Mutating a minibinder against a Eubacterium DUF177 protein

Our target is a DUF177 domain-containing protein from Eubacterium.

Here is its sequence: MLIDLSTLISDNSKTCTVDTEIEAKTFDINGFKYPYEDGKVNILFKCEDGKLKIIGQIKATIIMLCDRCLSDVKKQFDIAYNNEIDMNETGLQTGADEEYPFIEDKQFCTEQFVYNEILTRLPMKVLCKEDCKGLCPKCGKNLNDGSCNCERAEIDPRMSKFQDVFNQFKEV

And here is the starting binder: QSLKELIEEFKKLKEEGITVESLFKLMEKFEKAREELMKQGAHRSRKYISFVRDLIYYAKLAKIIKKQ

The two are predicted to dock like this:
Amino acid sequence: MLIDLSTLISDNSKTCTVDTEIEAKTFDINGFKYPYEDGKVNILFKCEDGKLKIIGQIKATIIMLCDRCLSDVKKQFDIAYNNEIDMNETGLQTGADEEYPFIEDKQFCTEQFVYNEILTRLPMKVLCKEDCKGLCPKCGKNLNDGSCNCERAEIDPRMSKFQDVFNQFKEV
Amino acid sequence: QSLKELIEEFKKLKEEGITVESLFKLMEKFEKAREELMKQGAHRSRKYISFVRDLIYYAKLAKIIKKQ
């Protein structure tokens, strides 16, 4: 949803409120799609004394996969945003620092705002629990639920190496 | 660790041929620096957002390739 801030900015005493569910069905990282279980965003815009005040709250749950056992992992976010932007010739017009990538040409993109706030809080590793044992490489059993009969383990640690794909990224 | 240094390290790794090990070492450096960068407000910039999105993407790619 795009919110036109032009009228808010021109009316010094005006406020604008957004209170909506997150419309996107998935949180997308370059093609990896993670469903939202739920999500709400509310934002108050207030223009006062040449400054735009943005006060927001994002409450969302995203279903990701454990990096080791592939079970569903619910990631909950409760994000408070409070910021004040100088409307003169600050980041809204230059884009040099790009501190407000969700605002372009006085248009506020709610989807980009929510995406950026969640992304910056996303963990680099997603585990169902800290000591996740993962899956048996032979039978696929979730080792957190017990052992399997695959006692003849493969002792080749190179399974963590992805040489073919990373060779494509190498500039030789 | 500054954001600029992390971005340049990632770029250099991509140019030289990134490995799972070098990627995860960079991820560790970022995780240690993340809290301070967020206190400084660096996380609000396009550069930070692009860096994090790409880093997570490479991390997810690294984990799925052996399954194919």

Nobody has measured binding here; every structure and outcome is a computed prediction.

We begin with p.Ile56Asn, in the binder's third helix, where isoleucine rests against the target's Ile29, Leu122 and Met124. The thing to know about this mutation is that it greatly weakens the predicted interaction. Of those partners, asparagine keeps only Ile29, and the binder shifts. A small polar side chain probably covers this hydrophobic patch poorly. The starting sequence remains our working design.

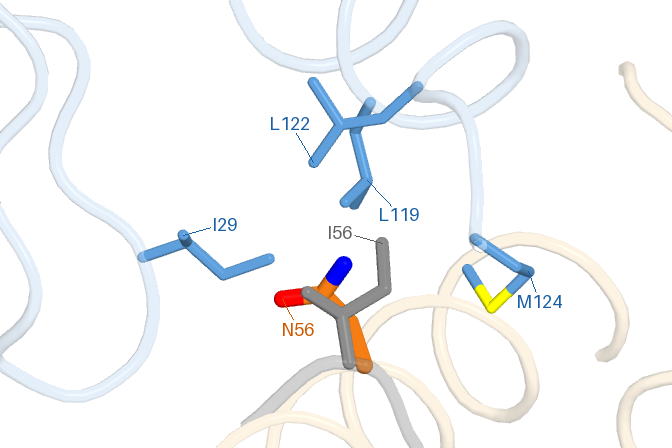
Here is p.Ile56Asn, with the old side chain gray, the new one orange, and target Ile29, Leu119, Leu122 and Met124 blue. These views use one predicted model apiece and draw its polar contacts as dashes; a bond that most other predictions lack is treated as absent in the text.

Next, p.Lys66His replaces a lysine near the end of that helix, touching target Phe162. Computationally, this binder binds comparably to the working design. Histidine meets target Met159, and binder Tyr58 picks up target Phe166. It looks like an even trade, and we keep the lysine.

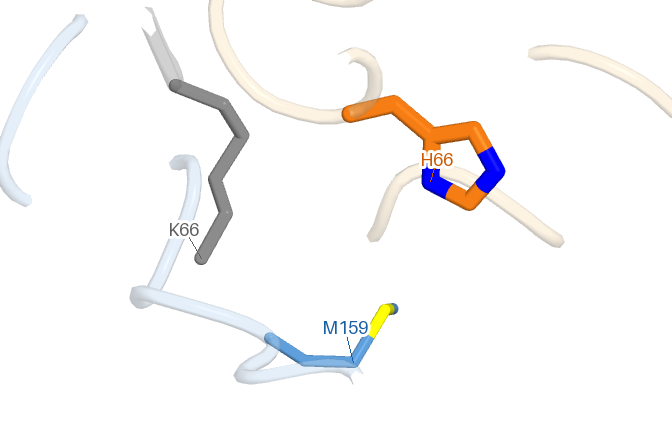
We see p.Lys66His beside target Met159, with the old binder laid onto the new pose.

Now take p.Leu55Ile, in the third helix, where leucine lies against target Met124. In this model, the mutation appears to leave the binder far worse at binding. Isoleucine still touches Met124, so the contacts offer little explanation. Perhaps branching next to the backbone suits this helical site poorly. Leucine stays.

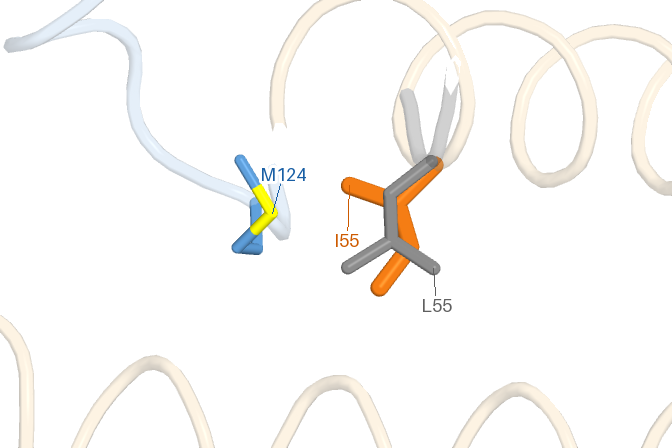
This is p.Leu55Ile with target Met124.

Target Met124 also touches the second-helix methionine changed in p.Met27Leu. The predicted effect on target engagement is negligible. Leucine maintains the contact, suggesting that either hydrophobic side chain will serve, and the working design is unchanged.

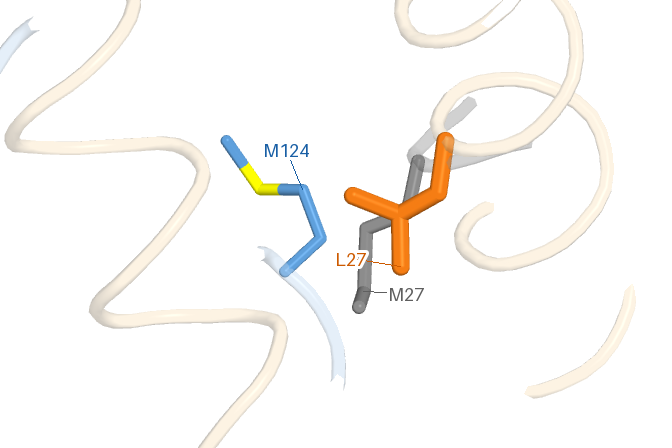
Target Met124 appears beside p.Met27Leu.

With p.Lys66Arg, we return to the lysine beside target Phe162. This mutation leaves the predicted interaction essentially alone. Arginine finds no lasting partner, so the original contact probably contributes little. We don't carry it forward.

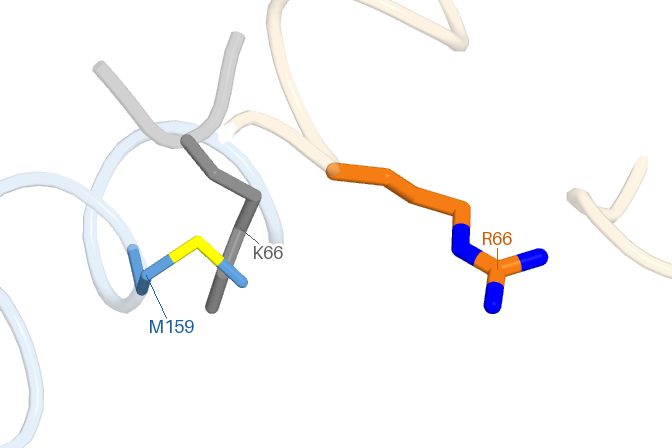
Here are p.Lys66Arg and target Met159, with the old binder superimposed on the new pose.

The next trial combines p.Phe30His in the second helix, p.Arg44Glu in the following loop, and p.Tyr48Gln in the third helix. The original residues touch target Met124, Asn83 and Thr120, respectively. Computationally, this binder binds far less favorably than the working design. It cannot be placed reliably, so we have no new contacts to interpret. Swapping two large aromatics for more polar residues may cost packing, but we can't separate the three mutations, and all are dropped.

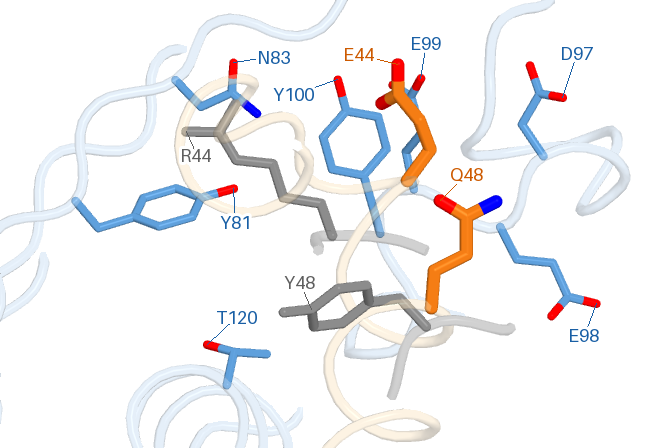
With the variant laid onto the earlier pose, p.Arg44Glu and p.Tyr48Gln appear among target residues including Asn83, Glu99, Tyr100 and Thr120.

Now consider p.Lys63Asn, late in the third helix, where lysine makes a salt bridge with target Asp67. In this model, the mutation appears to make the binder better at binding. Asparagine sits against Asp67 and hydrogen-bonds to it, and the pose shifts. The shorter side chain may let the helix settle more comfortably while keeping a polar partner. This becomes our working design.

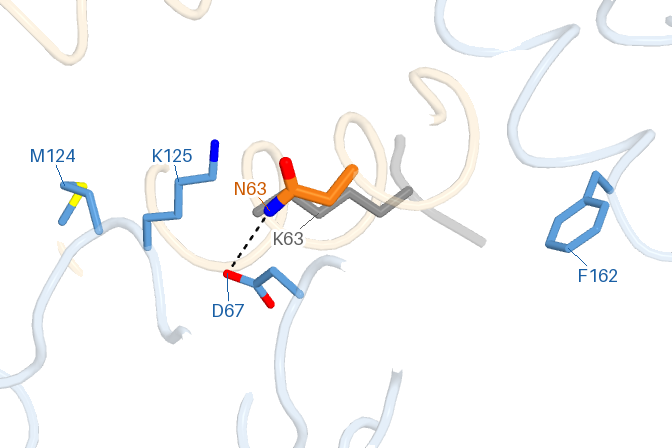
We see p.Lys63Asn with target Asp67, Met124, Lys125 and Phe162.

Onto that go p.Glu16Tyr, p.Arg44Glu and p.Leu55Phe. Binder Glu16, in the first helix, has no regular partner; Arg44 now hydrogen-bonds to target Asn83 and the Asn82 backbone and touches Glu99; binder Leu55 meets target Met124. Predicted target engagement is comparable to the working design's. The tyrosine stays unengaged, and the phenylalanine keeps Met124. The glutamate hydrogen-bonds to target Tyr81 and pairs backbones with Tyr100, which may offset its approach to the target's negatively charged Glu117. None is kept.

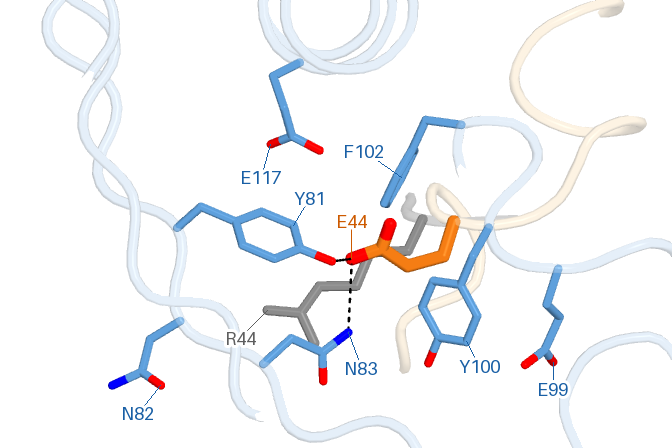
This view shows p.Arg44Glu with target Tyr81, Asn82, Asn83, Glu99, Tyr100, Phe102 and Glu117.

Next is p.Ile56His, back at the isoleucine covering target Ile29, Leu122 and Met124. The thing to know here is that the predicted interaction stays about the same. Histidine retains those partners, adds target Leu119, and hydrogen-bonds to the Leu122 backbone. Unlike asparagine, its ring seems large enough to span the patch despite its polarity. We stay with isoleucine.

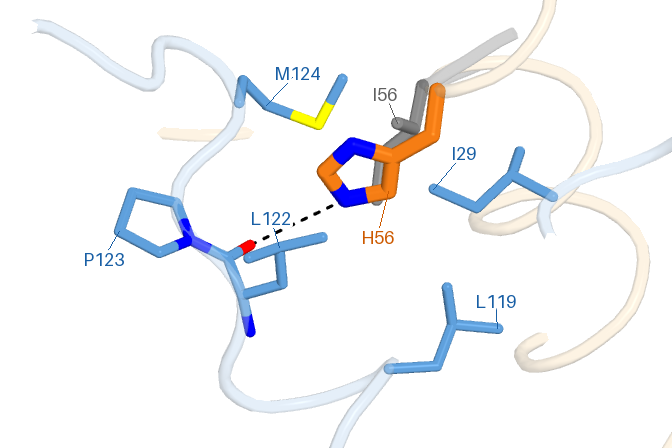
Target Ile29, Leu119, Leu122, Pro123 and Met124 are drawn with p.Ile56His.

In the loop, p.Arg44Lys replaces the arginine that reaches target Asn82, Asn83 and Glu99. Computationally, the lysine version binds less favorably than the working design. Only a hydrogen bond to Asn83 survives. The charge is unchanged, so the likely cost is losing the contacts of arginine's broad tip with nothing in exchange. Arginine stays.

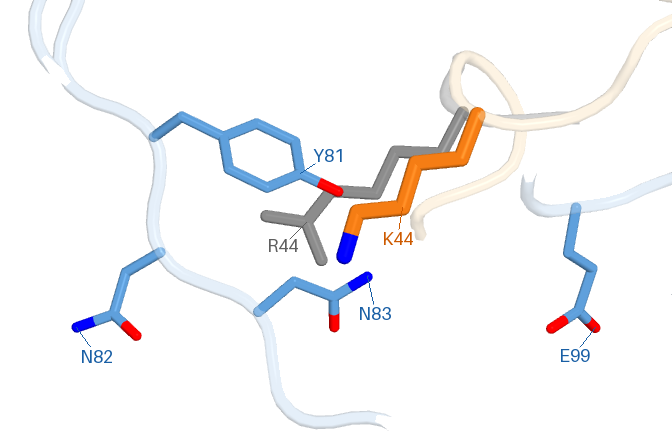
Here is p.Arg44Lys with target Tyr81, Asn82, Asn83 and Glu99.

At the end of the third helix, p.Ile65Ala changes a residue resting on target Val165. In this model, the binder appears no better or worse at binding. Alanine merely grazes target Arg158, Phe162 and Val165, suggesting that bulk matters little here. The working design stands.

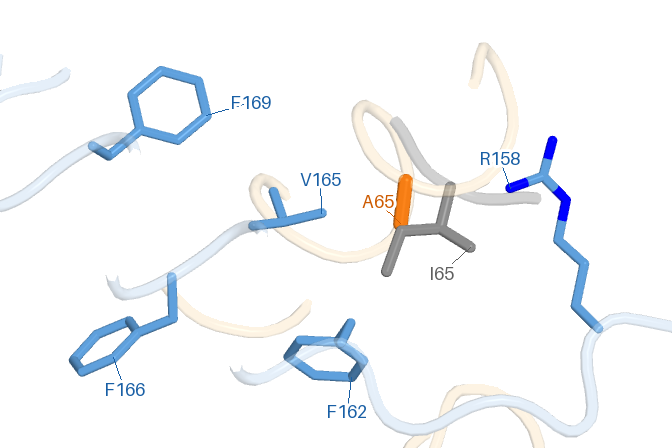
We see p.Ile65Ala with target Arg158, Phe162, Val165, Phe166 and Phe169.

Now three third-helix mutations come together: p.Ile49Tyr, p.Arg53Tyr and p.Lys60Leu. On the target, the isoleucine touches Asn116, the arginine touches Tyr115 and Leu119, and the lysine lies along Phe32 and forms a salt bridge with Asp67. The predicted effect is a large drop in target engagement. Both tyrosines reach additional residues and leucine meets target Phe32 and Tyr34, but the salt bridge goes. The pose shifts, and binder Arg34 loses its hydrogen bond to the target's Thr120 backbone. Extra packing apparently can't repay those losses, though no single mutation can be blamed. We keep none.

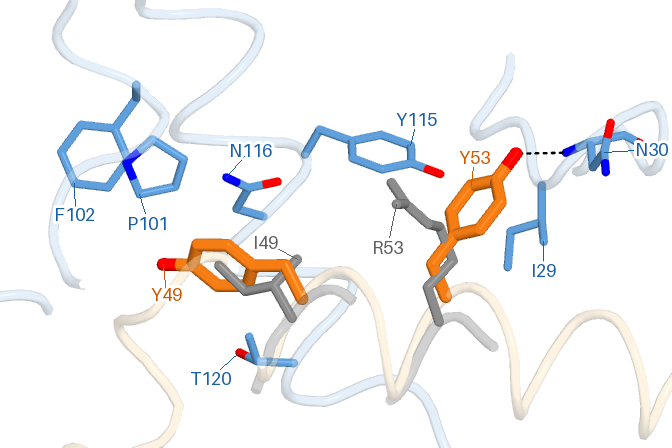
Here p.Arg53Tyr and p.Ile49Tyr appear with target residues including Ile29, Asn30, Pro101, Tyr115, Asn116 and Thr120.

With p.Glu31Arg, we reverse the charge of a second-helix residue lying against target Met124. What matters about this mutation is that it sharply weakens the predicted interaction. Arginine has no stable contact, the binder moves, and its Asn63 and Ile65 lose their packing against target Asp67 and Val165. Charge or length could be responsible; the contacts don't tell us which. Glutamate stays.

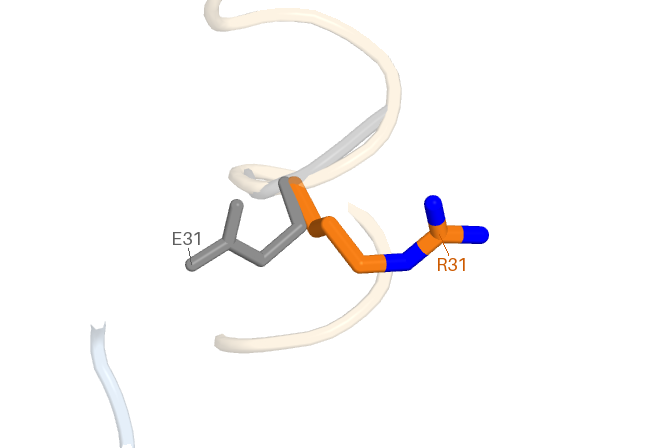
This is p.Glu31Arg, with the old binder laid onto the new pose and no target residue near enough to draw.

The next trial joins p.His43Phe in the loop with p.Arg53Ile and p.Leu61Lys in the third helix. On the target, histidine touches Thr120, arginine Tyr115 and Leu119, and leucine Phe32 and Phe169. Computationally, this binder binds much less favorably than the working design. Phenylalanine keeps Thr120, isoleucine holds only Leu119, and lysine leaves both aromatic rings for target Val165 and Gln168. Putting a charge at that hydrophobic site is a plausible cause, though it isn't tested alone. All three are discarded.

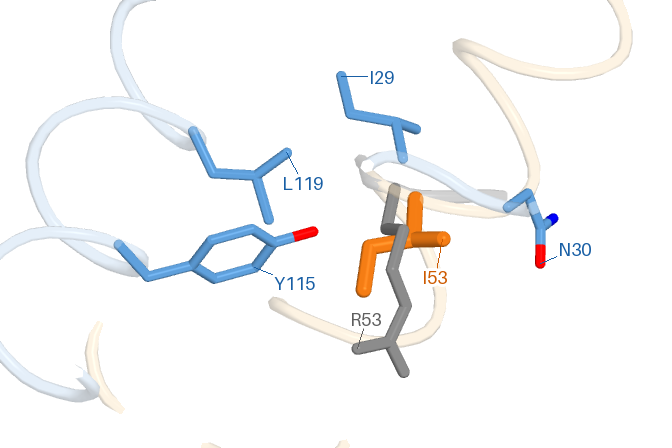
Target Ile29, Asn30, Tyr115 and Leu119 accompany p.Arg53Ile.

Then comes p.Asn63His, replacing the asparagine hydrogen-bonded to target Asp67. In this model, binding appears much the same. Histidine gives up that bond but lies against target Asp67 and Lys125, which may compensate. We retain asparagine.

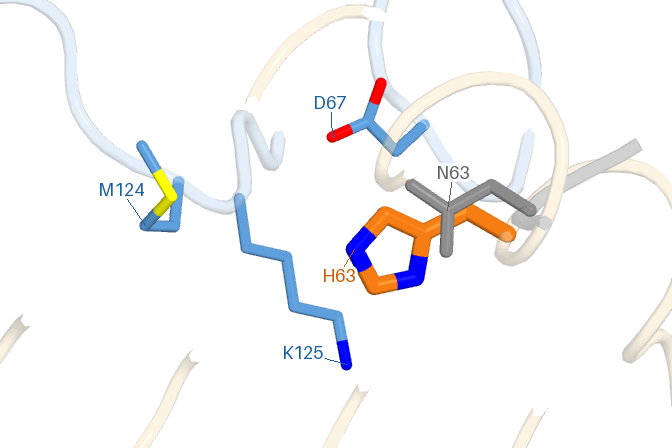
Here is p.Asn63His with target Asp67, Met124 and Lys125.

Now we combine p.Ile18Met, in the loop after the first helix, with p.Lys47Arg and p.Tyr48Trp, early in the third. Neither the isoleucine nor the lysine consistently touches the target, while the tyrosine rests on target Thr120. Predicted target engagement improves relative to the working design. Methionine meets target Phe169, and its backbone hydrogen-bonds to that of Lys170. Arginine forms a salt bridge with target Asp97 and pairs backbones with Ala96. Tryptophan keeps Thr120 and adds a hydrogen bond to it.

Elsewhere, binder Arg44 trades packing on target Asn83 for a backbone bond with Tyr100, and binder Asn63 loses its hydrogen bond to target Asp67. Recruiting two idle positions probably helps, but we can only credit the set. All three mutations enter the working design.

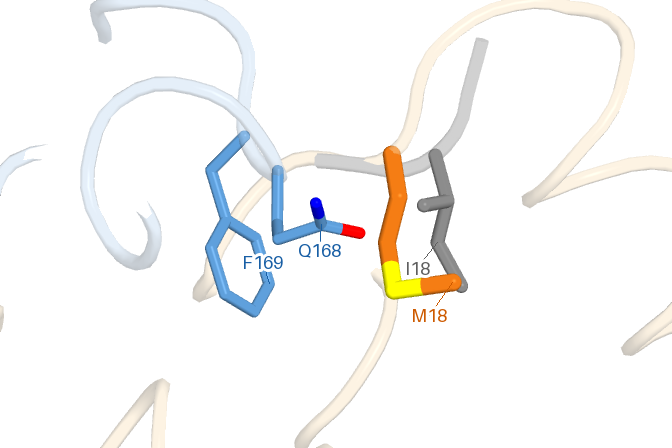
We see p.Ile18Met with target Gln168 and Phe169.

From there we try p.Met38Thr in the second helix, p.Arg44Val in the loop, and p.Tyr57Val in the third helix. On the target, methionine touches Thr120, arginine Glu99 and Tyr100, and tyrosine Asn30 and Phe32. The thing to know about this set is that it greatly weakens the predicted interaction. Threonine loses touch, binder Val44 moves to target Asn116 and Thr120, and binder Val57 keeps only Asn30. The pose shifts, and binder Met18 and Thr19 release the target's tail. These shorter, beta-branched side chains may together provide too little support. We drop them.

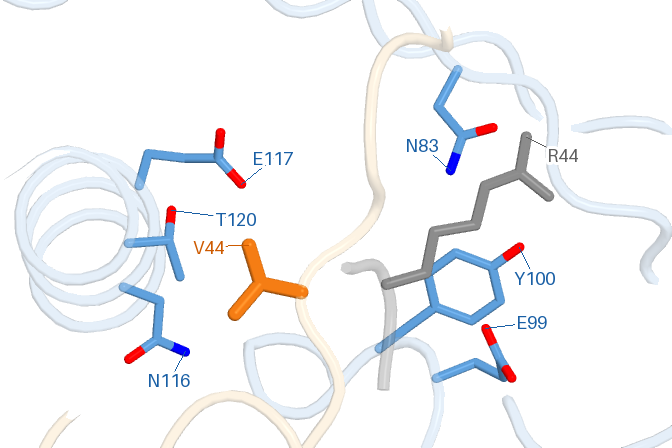
This view shows p.Arg44Val with target Asn83, Glu99, Tyr100, Asn116, Glu117 and Thr120.

So the best design overall carries p.Ile18Met, p.Lys47Arg, p.Tyr48Trp and p.Lys63Asn. It is predicted to bind far better than the start, with a confidently modelled interface.

Here is its sequence: QSLKELIEEFKKLKEEGMTVESLFKLMEKFEKAREELMKQGAHRSRRWISFVRDLIYYAKLANIIKKQ

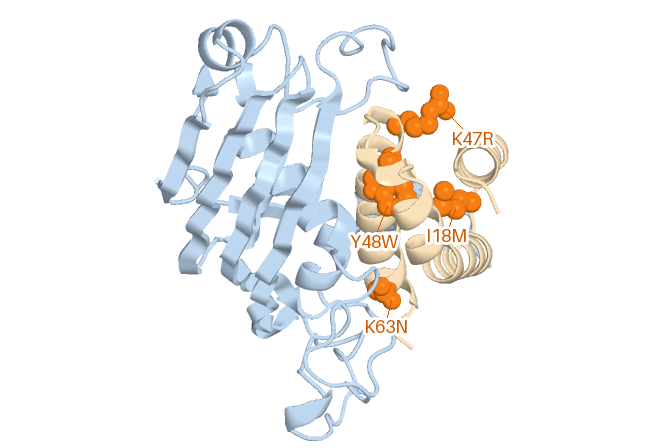
The whole final complex shows the target in pale blue, the binder in pale orange, and side chains that differ from the start as orange spheres.

What, then, does this target want? The predictions favor good coverage of its Ile29, Leu122 and Met124, supplied by binder positions 27, 30, 31, 55 and 56. Methionine or leucine serves at 27, and isoleucine or histidine at 56. Leucine suits 55, with phenylalanine tolerated in one combination.

Around that patch, they favor asparagine or histidine over lysine at binder position 63, and a well-connected loop residue such as arginine at 44. Binder Met18, Arg47 and Trp48 are favored as a group, reaching target Phe169, Asp97 and Thr120. Binder positions 65 and 66 seem forgiving.

On the binder, the predictions argue against asparagine at 56, isoleucine at 55, arginine at 31 and, less strongly, lysine at 44. More tentatively, because the evidence comes from combined mutations, they favor keeping aromatics at 30, 48 and 57, arginine at 53, the salt-bridging lysine at 60, and a hydrophobic side chain at 61.